# Side-chain swaps at a nanobody–enzyme interface

The target was nicotinamide-nucleotide adenylyltransferase from a Candidatus Aenigmatarchaeota archaeon.

Target sequence: MKALFIGRFQPFHKGHLHAIKRAMKKFDLTVAIGSSDKSNTKSNPFSFEERKRMIEACLGDKVKIIDAEDKRTDEEWAESLMKKAEFDVVITGSEWIKKCFKNKKEILDPDFLEPKKYNGTRIREMIAKGKKWEHLVPPQVRKIIREIDGEKRIKELYEGD

Starting nanobody, numbered sequentially rather than by an antibody scheme: QVQLQESGGGLVQAGGSLRLSCAASGRIDSNFIMGWFRQAPGKEREFVTAIRWSGGSTNYADSVKGRFTISRDNAKNTAYLQMNSLKPEDTAVYYCAGLDSMGRISFDEVDYWGQGTQVTVSS

The predicted pose of the binder on its target:
């Protein structure tokens, strides 16, 4: 069975990796990077290509990665994803995404690791405040964030807005 | 970038009604999703309801469906949660939540949180 795992991955973190690895045991998995057309903002500091690189550094070619651009309507958004990939199951904890695929696909919740600890908003805020964040992401992601000056980018985004 | 200001909590008798407000300051676009989570003492924060700013599409948790109504006032950048037929089980801190991109509105993907407002439903 084929499944679509949807997330923003801003950044890709240990909670994401845990959930994806568990889904890969059950499904032929495609990962959709949400809001793929947004970058360089507080909420979406990393580009699609940067996020794709983070995932590929952890998982190699074991998963297919597609972009999921924001659309004007939920129906247009869901239709765009169904054109880009084949999937029978959508893996999401989002009530909004569940509504988009209701009566179209089977829906499963992700098996997230400690979601209070491993979440993108918390990680971005910790980076902005100069707090220790490196333990919340895989080593490969930590290396990429440093290589692209991602800490500086996030700090400037929080200061400039 | 967006700040959420909540109001409207309080003490109410079981069976009663209460209305919460959440005003967003800053820029919000048509893809913005605004809503509420709630957290009872000793429990995890759980989804209650959300509304998409463009078009007004709504989602409700099963536990509140038919009793709660979310709406918005585009001119004031404000979402409203009308809570009717309140039960003691609805007692919680209610957190306004915002997401400025098309994605899931869940605890780990929420971009903006309000500070929370207490709702207490007496039996």
């Amino acid at each position: 069975m084929k499944a679509l795992f949807i997330g923003r991955f801003q950044p890709f973190h240990k909670g994401h990796l845990h959930a994806i690895k568990r889904a890969m045991k059950k499904f032929d998995l495609t990962v959709a990077i949400g809001s793929s057309d947004k970058s360089n903002t507080k909420s979406n500091p990393f580009s699609f290509e940067e996020r794709k690189r983070m995932i590929e550094a952890c998982l190699g070619d074991k998963v297919k990665i597609i972009d999921a651009e924001d659309k004007r309507t939920d129906e247009e958004w869901a239709e765009s994803l169904m054109k880009k990939a084949e999937f029978d199951v959508v893996i999401t904890g989002s009530e909004w995404i569940k509504k988009c695929f209701k009566n179209k696909k089977e829906i499963l919740d992700p098996d997230f690791l400690e979601p209070k600890k491993y979440n993108g908003t918390r990680i971005r805020e910790m980076i902005a405040k100069g707090k220790k964040w490196e333990h919340l992401v895989p080593p490969q992601v930590r290396k990429i964030i440093r290589e692209i000056d991602g800490e500086k980018r996030i700090k400037e985004l929080y200061e400039g807005d | 970038q967006v700040q959420l200001q909540e109001s409207g909590g309080g003490l109410v008798q079981a069976g009663g009604s209460l209305r919460l407000s959440c005003a967003a300051s800053g820029r919000i676009d048509s893809n913005f999703i605004m809503g509420w989570f709630r957290q009872a003492p000793g429990k995890e924060r759980e989804f209650v309801t959300a509304i998409r700013w463009s078009g007004g599409s709504t989602n409700y948790a099963d536990s509140v469906k038919g009793r709660f109504t979310i709406s918005r006032d585009n001119a004031k950048n404000t979402a409203y949660l009308q809570m009717n037929s309140l039960k003691p089980e609805d007692t919680a801190v209610y957190y306004c939540a915002g997401l400025d991109s098309m994605g899931r509105i869940s605890f780990d993907e929420v971009d903006y949180w309000g500070q929370g407002t207490q709702v207490t439903v007496s039996s």

All structures and binding effects here, however plausible, were computed rather than measured.

## CDR2 and the middle of CDR3

Predicted engagement of the target waned in the N59Q+S101D mutant. In the starting binder, N59 of CDR2 rested against target W96 and K99, and S101 of CDR3 hydrogen-bonded to target S35. One swap lengthened an amide side chain, and the other replaced a hydroxyl with a negative charge. The mutant could not be placed reliably on the target, so its contacts were unknown and neither swap could be blamed alone. The starting design remained the baseline.

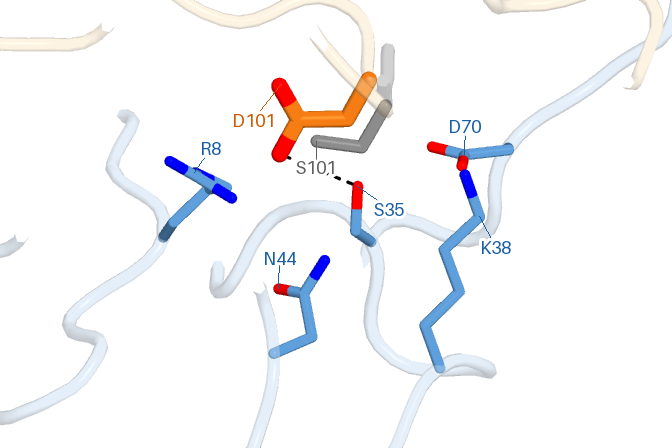
S101D, with the old side chain in gray, the new one in orange, and target R8, S35, K38, N44 and D70 in blue. Each close-up shows one of several predicted models, with close polar atoms joined by dashes; only those that persist from model to model count as bonds in the text.

R104H+I105F probably improved binding, and by a large predicted margin. Binder R104 had lain against target S94 and F112, whereas the compact histidine ring settled against target G7, R8 and I97. Binder position 105 kept its backbone hydrogen bond to target S94. Nearby, binder S101 gained a hydrogen bond to target N44, and binder S106 came to rest on target G93 and S94. The loop seemed better seated as a whole, though the credit could not be divided between the swaps. Both entered the baseline.

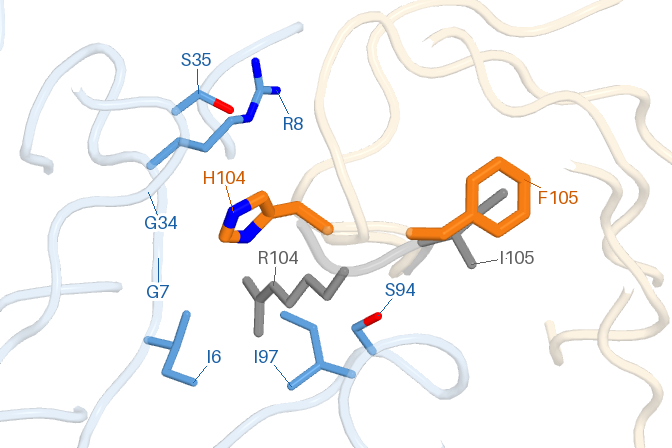
R104H+I105F among target I6, G7, R8, G34, S35, S94 and I97.

The model indicated that F105Q weakened the interface. Where phenylalanine had offered a backbone hydrogen bond to target S94, glutamine made backbone bonds with target G93 and S94 and touched target F5 and F112. However, binder H104 lost target G7 and I97, and binder M102 lost target D74. The added contacts at one residue apparently came at the expense of its neighbors, and F105 was kept.

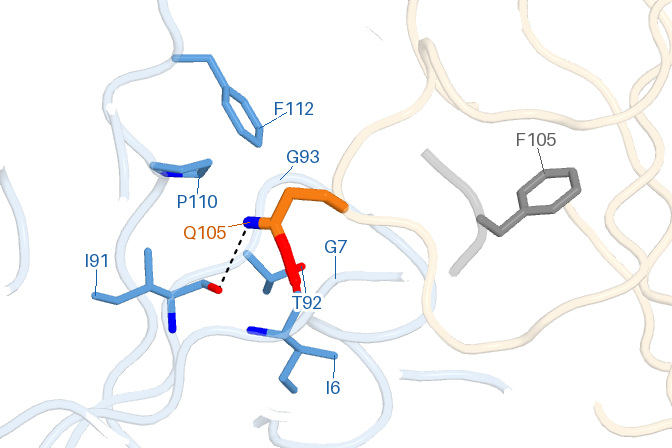
F105Q, with the old binder overlaid on the new pose, near target I6, G7, G93 and F112.

## Contacts with target D74, T121 and P115

The call for R52G+V110T was that predicted binding fell sharply. Binder R52 in CDR2 had formed a salt bridge with target D74 and leaned on target W96, but glycine only grazed the tryptophan. In CDR3, V110 had made a backbone hydrogen bond to target T121, which threonine scarcely reached. Binder F47, A50 and N59 also lost contacts with target E95 or W96, and new hydrogen bonds from binder N31 and S57 did not compensate. Losing the arginine's charge and bulk was a plausible cause, but the pair did not isolate it. Neither swap was retained.

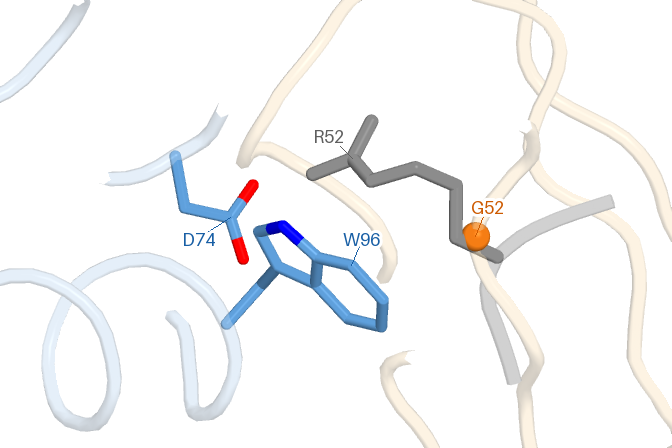
R52G beside target D74 and W96.

F107Y was expected to leave the complex about as stable as before. Either ring at this CDR3 position lay against target P115 and K116, suggesting that the shared aromatic face mattered more than the added hydroxyl. Binder H104 lost its contact with target G7 at no evident cost. The baseline kept F107.

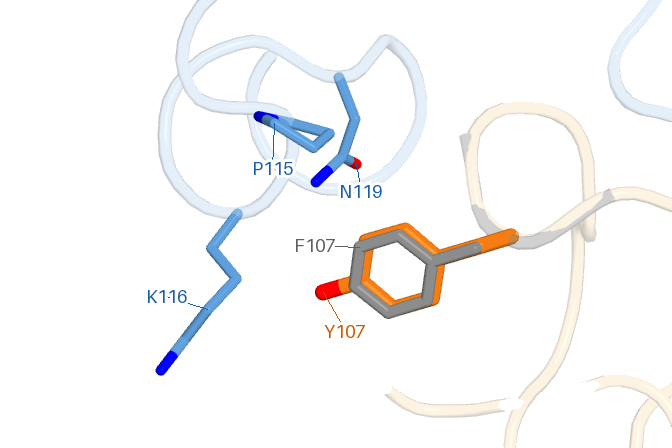
F107Y beside target P115, K116 and N119.

## CDR1 and the CDR3 residues near target S94 and R8

When F105L was made in the baseline, modelled binding went down steeply. Leucine held no stable contact with the target, and the backbone hydrogen bond to target S94 disappeared. Binder S101, M102 and S106 also lost their contacts with target R8, D74 and G93, respectively. Hydrophobicity alone was evidently not enough here. Since phenylalanine contacted the target through its backbone, its ring may have served to shape the loop. F105 stayed.

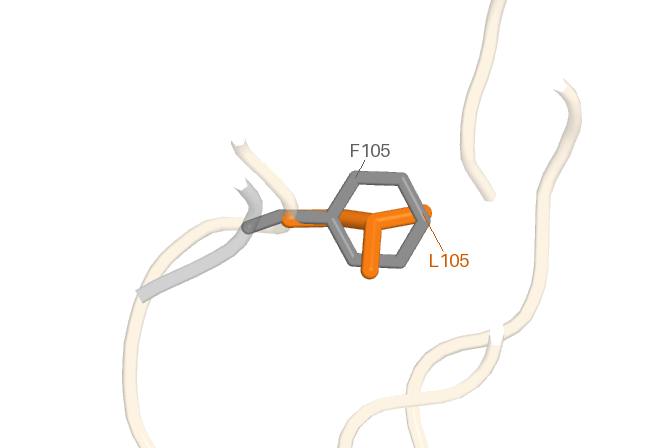
F105L, with the old binder overlaid on the new pose and no target residue near enough to draw.

Computed engagement by the N31P+Y112T mutant dropped greatly. In CDR1, N31 had only brushed target K38, D70 and K71, and proline settled against D70. In CDR3, Y112 had hydrogen-bonded to target S43, while the shorter threonine found no lasting partner. Binder H104 gained target I6, but binder S106 left target G93 and binder E109 lost part of its hold on target R8. Proline's rigidity, threonine's short reach or both could have been responsible, and the pair was dropped.

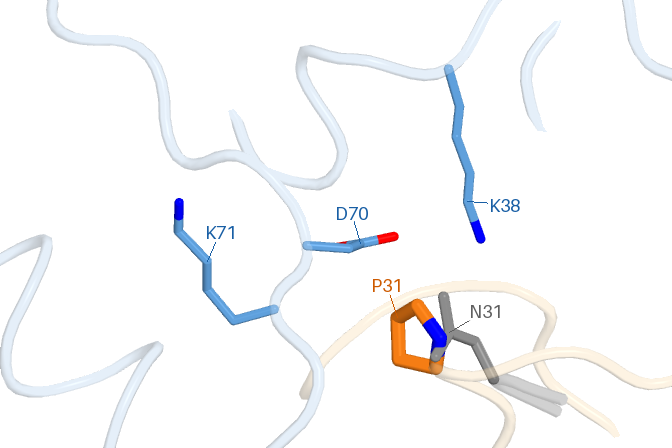
N31P near target K38, D70 and K71.

L99Q probably impaired binding, according to the prediction. Both side chains, near the start of CDR3, made only glancing contact with target R8. The differences lay elsewhere: binder E109 lost its packing on target R8 and its hydrogen bond to that residue's backbone, and binder S106 lost target G93, although binder H104 gained target I6. A polar amide may have supported the base of the loop less well than a hydrocarbon did. The baseline was unchanged.

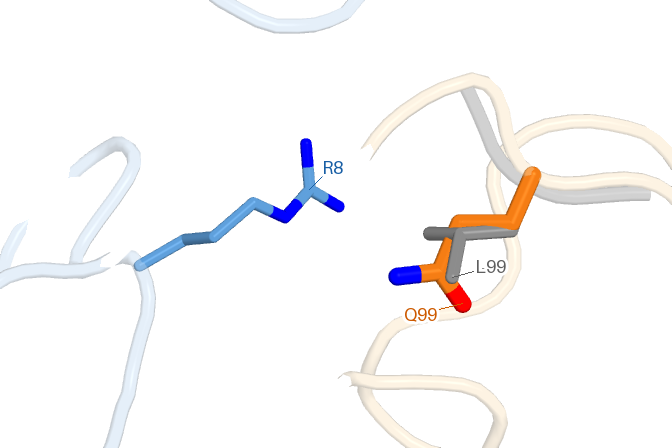
L99Q near target R8.

The model showed a weaker interface for L99F+F105A. Phenylalanine at binder position 99 gave up even leucine's faint contact with target R8. Alanine at 105 kept the backbone hydrogen bond to target S94 and added one with target E95, while binder S101 lost its bond to target R8. The backbone bonds at 105 therefore did not require a ring. The contacts did not reveal which swap caused the decline, and neither was carried forward.

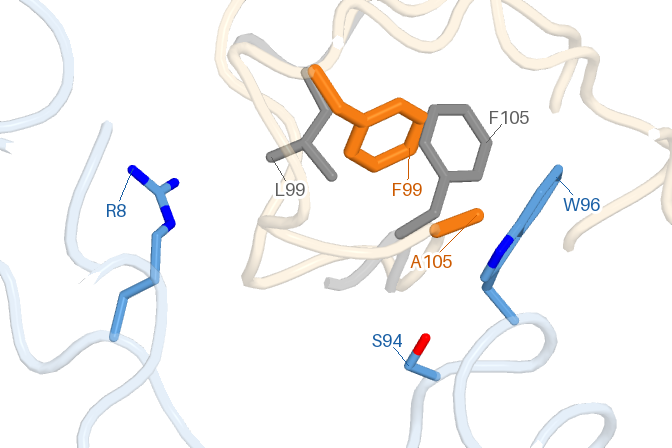
L99F+F105A with target R8, S94 and W96.

## CDR3 between target R8 and the D70–W77 stretch

For M102R+H104F, the call was a large fall in predicted binding. Binder M102 had lain along target D70, K71, T73, D74 and W77, with a backbone hydrogen bond to D70. Arginine lost that bond and the W77 contact, but bonded to the backbones of target K71 and R72 and formed a salt bridge with target D74. Phenylalanine at 104 kept histidine's contacts with target G7, R8 and I97 and added I6 and G34.

These richer contacts did not explain the result. Burying a charge can be costly, as can replacing a small polar ring with a larger nonpolar one, but neither effect was isolated. Both swaps were discarded.

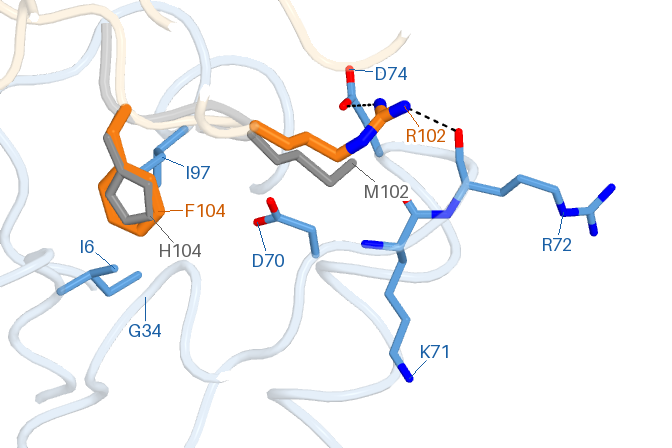
M102R+H104F among target I6, G34, D70, K71, R72, D74 and I97.

E109Y was expected to weaken the complex greatly. Binder E109 had held target R8 through a salt bridge, packing, a hydrogen bond from its own backbone and another to the arginine's backbone. Tyrosine retained only the packing and the bond from its own backbone. Binder S101 also lost hydrogen bonds to target R8 and N44, and binder S106 lost target G93. This single swap suggested that the carboxylate anchored the loop to R8 in a way that a neutral ring could not. E109 was retained.

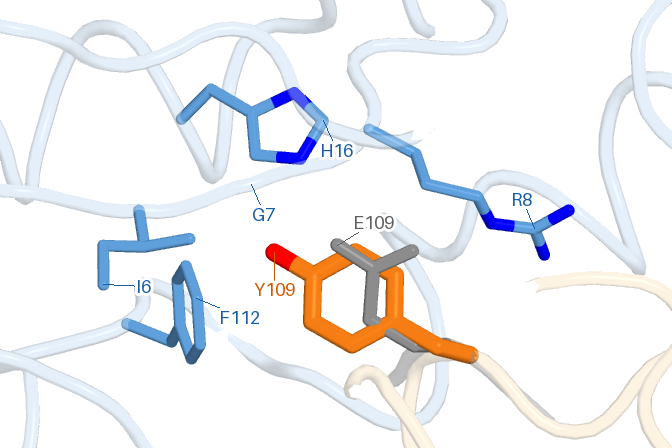
E109Y among target I6, G7, R8, H16 and F112.

With G103R in the binder, predicted binding went up. Glycine had supplied only a backbone hydrogen bond to target S94. Arginine preserved it, formed a salt bridge with target D74, bonded to the backbones of target K71 and T73, and lay against target W77 and W96. A long side chain with a positive tip seemed well matched to this mix of aromatic rings, backbone carbonyls and an acid.

Binder M102 also gained target R72, while binder D100 lost its bond to target K38 and binder S101 lost those to target R8 and S35. G103R joined R104H+I105F in the baseline.

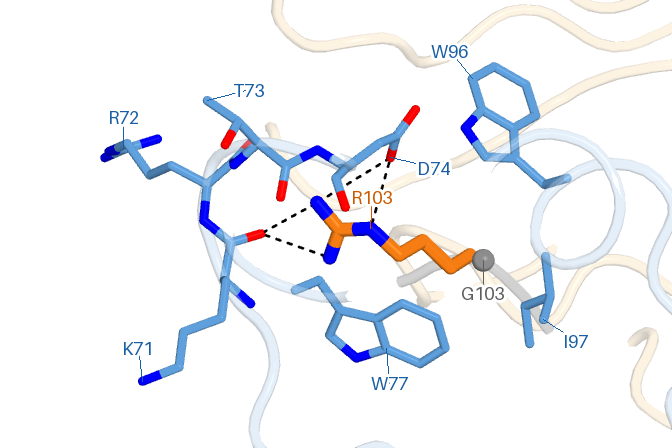
G103R among target K71, R72, T73, D74, W77, W96 and I97.

Modelled engagement of the target intensified in the L99V mutant. Like leucine, valine hardly met target R8, so direct contact did not account for the gain. Binder D100 gained a hydrogen bond to target S43 as binder D111 lost one, binder H104 exchanged target G34 for G7, and binder F105 added a backbone bond with target E95. Taken with the earlier glutamine and phenylalanine mutants, this suggested that a small nonpolar residue helped position the loop. L99V was carried forward.

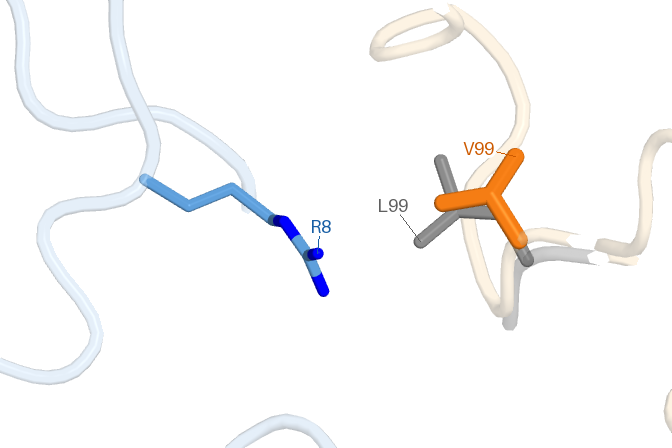
L99V near target R8.

## CDR2 and CDR3 around target W96, K99 and T121

S57M probably made little difference to computed binding. Serine in CDR2 had only skimmed target W96, and the longer methionine packed against it. Methionine often pairs well with aromatic rings, but the added contact brought no clear benefit here, so the baseline kept S57.

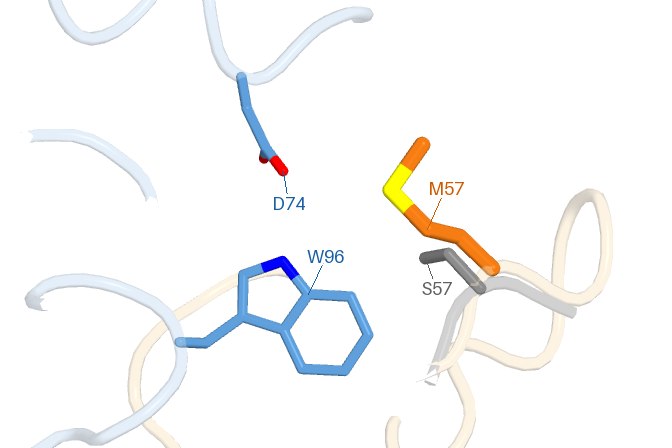
S57M beside target D74 and W96.

In the model, V110I left the interface essentially intact. Both residues hydrogen-bonded to target T121 through the binder backbone. Isoleucine preserved valine's branched, nonpolar character, and its extra carbon apparently neither helped nor interfered. V110 stayed.

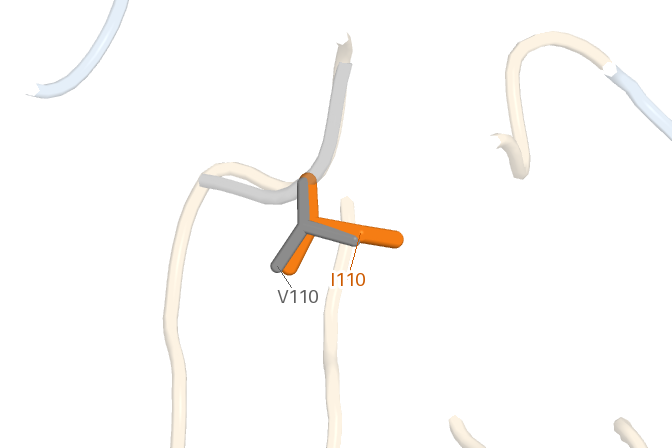
V110I, with no target residue close enough to be shown.

The call for T58D+F105Y was that predicted binding was down. Binder position 58 kept its backbone hydrogen bond to target K99, and position 105 kept its backbone bonds with target S94 and E95, so the contacts offered no explanation. The new charge or the new hydroxyl might have carried a cost without finding a partner. Neither swap was adopted.

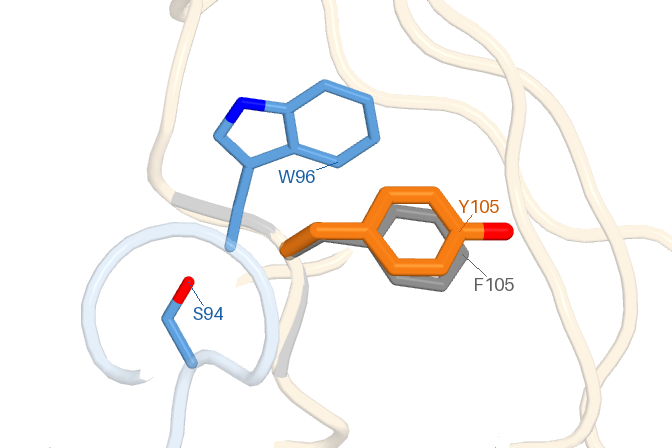
F105Y near target S94 and W96.

M102R+F107Y was expected to leave the strength of the complex about the same. In this baseline, binder M102 only brushed target K71, R72 and W96. Arginine bonded to the backbones of K71 and R72 and rested on R72, and binder R103 also gained a bond to that residue's backbone. Tyrosine at 107 again matched phenylalanine's contacts with target P115 and K116. The tolerance of M102R cast suspicion on H104F in the earlier pair, though the baseline had changed in between. Neither swap was kept.

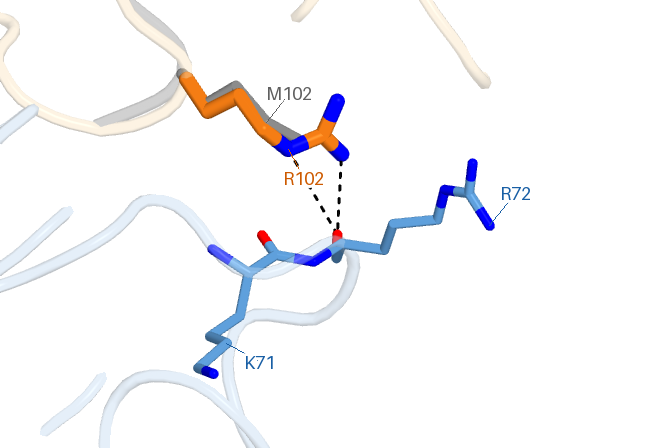
M102R beside target K71 and R72.

When T58S was made, predicted binding stayed put. This CDR2 position hydrogen-bonded to target K99 through its backbone both before and after, which plausibly made threonine's methyl group dispensable. The baseline kept T58.

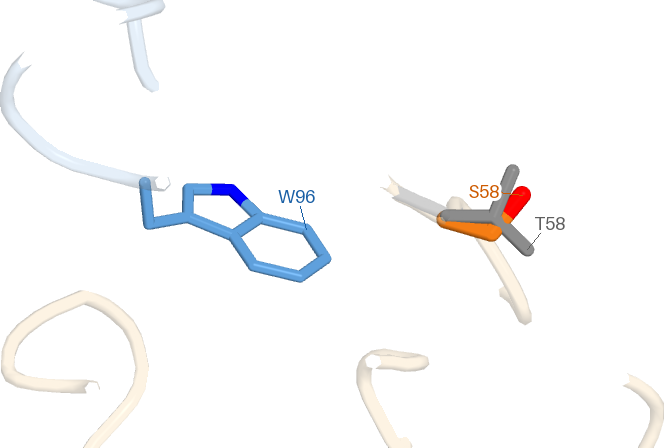
T58S near target W96.

## The whole interface

The best design carried L99V+G103R+R104H+I105F, all in CDR3. It was predicted to bind far better than the starting nanobody, and its interface was modelled with confidence.

Final sequence: QVQLQESGGGLVQAGGSLRLSCAASGRIDSNFIMGWFRQAPGKEREFVTAIRWSGGSTNYADSVKGRFTISRDNAKNTAYLQMNSLKPEDTAVYYCAGVDSMRHFSFDEVDYWGQGTQVTVSS

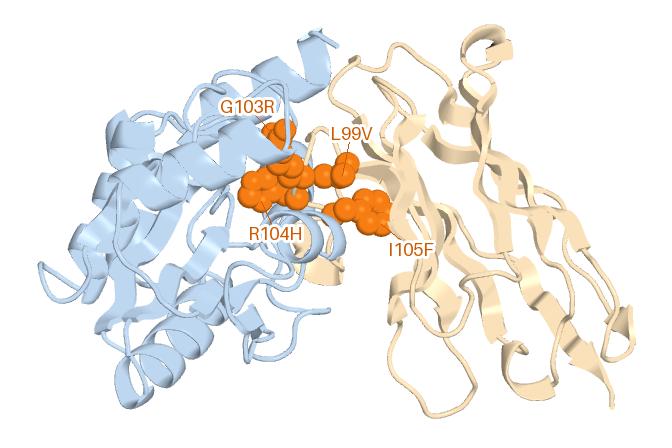
The final complex, with the target in pale blue, the binder in pale orange and the side chains that differ from the start as orange spheres.

The predictions favored a binder that met the target's charged patches with opposite charges. Acidic binder residues E109 and D111 paired with target R8, and D111 also with target R124, while binder R52 and R103 paired with target D74 and lay against target W96 and W77, respectively. Binder I33, A50 and N59 added packing on target W96, binder D100 and Y112 hydrogen-bonded to target S43, and either phenylalanine or tyrosine at binder position 107 covered target P115 and K116.

Within CDR3, the predictions also favored a small nonpolar valine at 99 and the pairing of histidine at 104, against target G7, R8 and I97, with phenylalanine at 105, whose backbone bonded to target S94 and E95. Methionine at binder position 57, serine at 58, isoleucine at 110 and, in the final background, arginine at 102 were tolerated without clear gain.

The clearest swaps to avoid were tyrosine in place of the acid at 109, glutamine at 99, and glutamine or leucine at 105. R52G, Y112T and H104F also warranted caution, though each was tested only alongside another swap. More contacts at one residue did not reliably mean stronger predicted binding, so each swap had to be read together with its effects on the rest of the loop.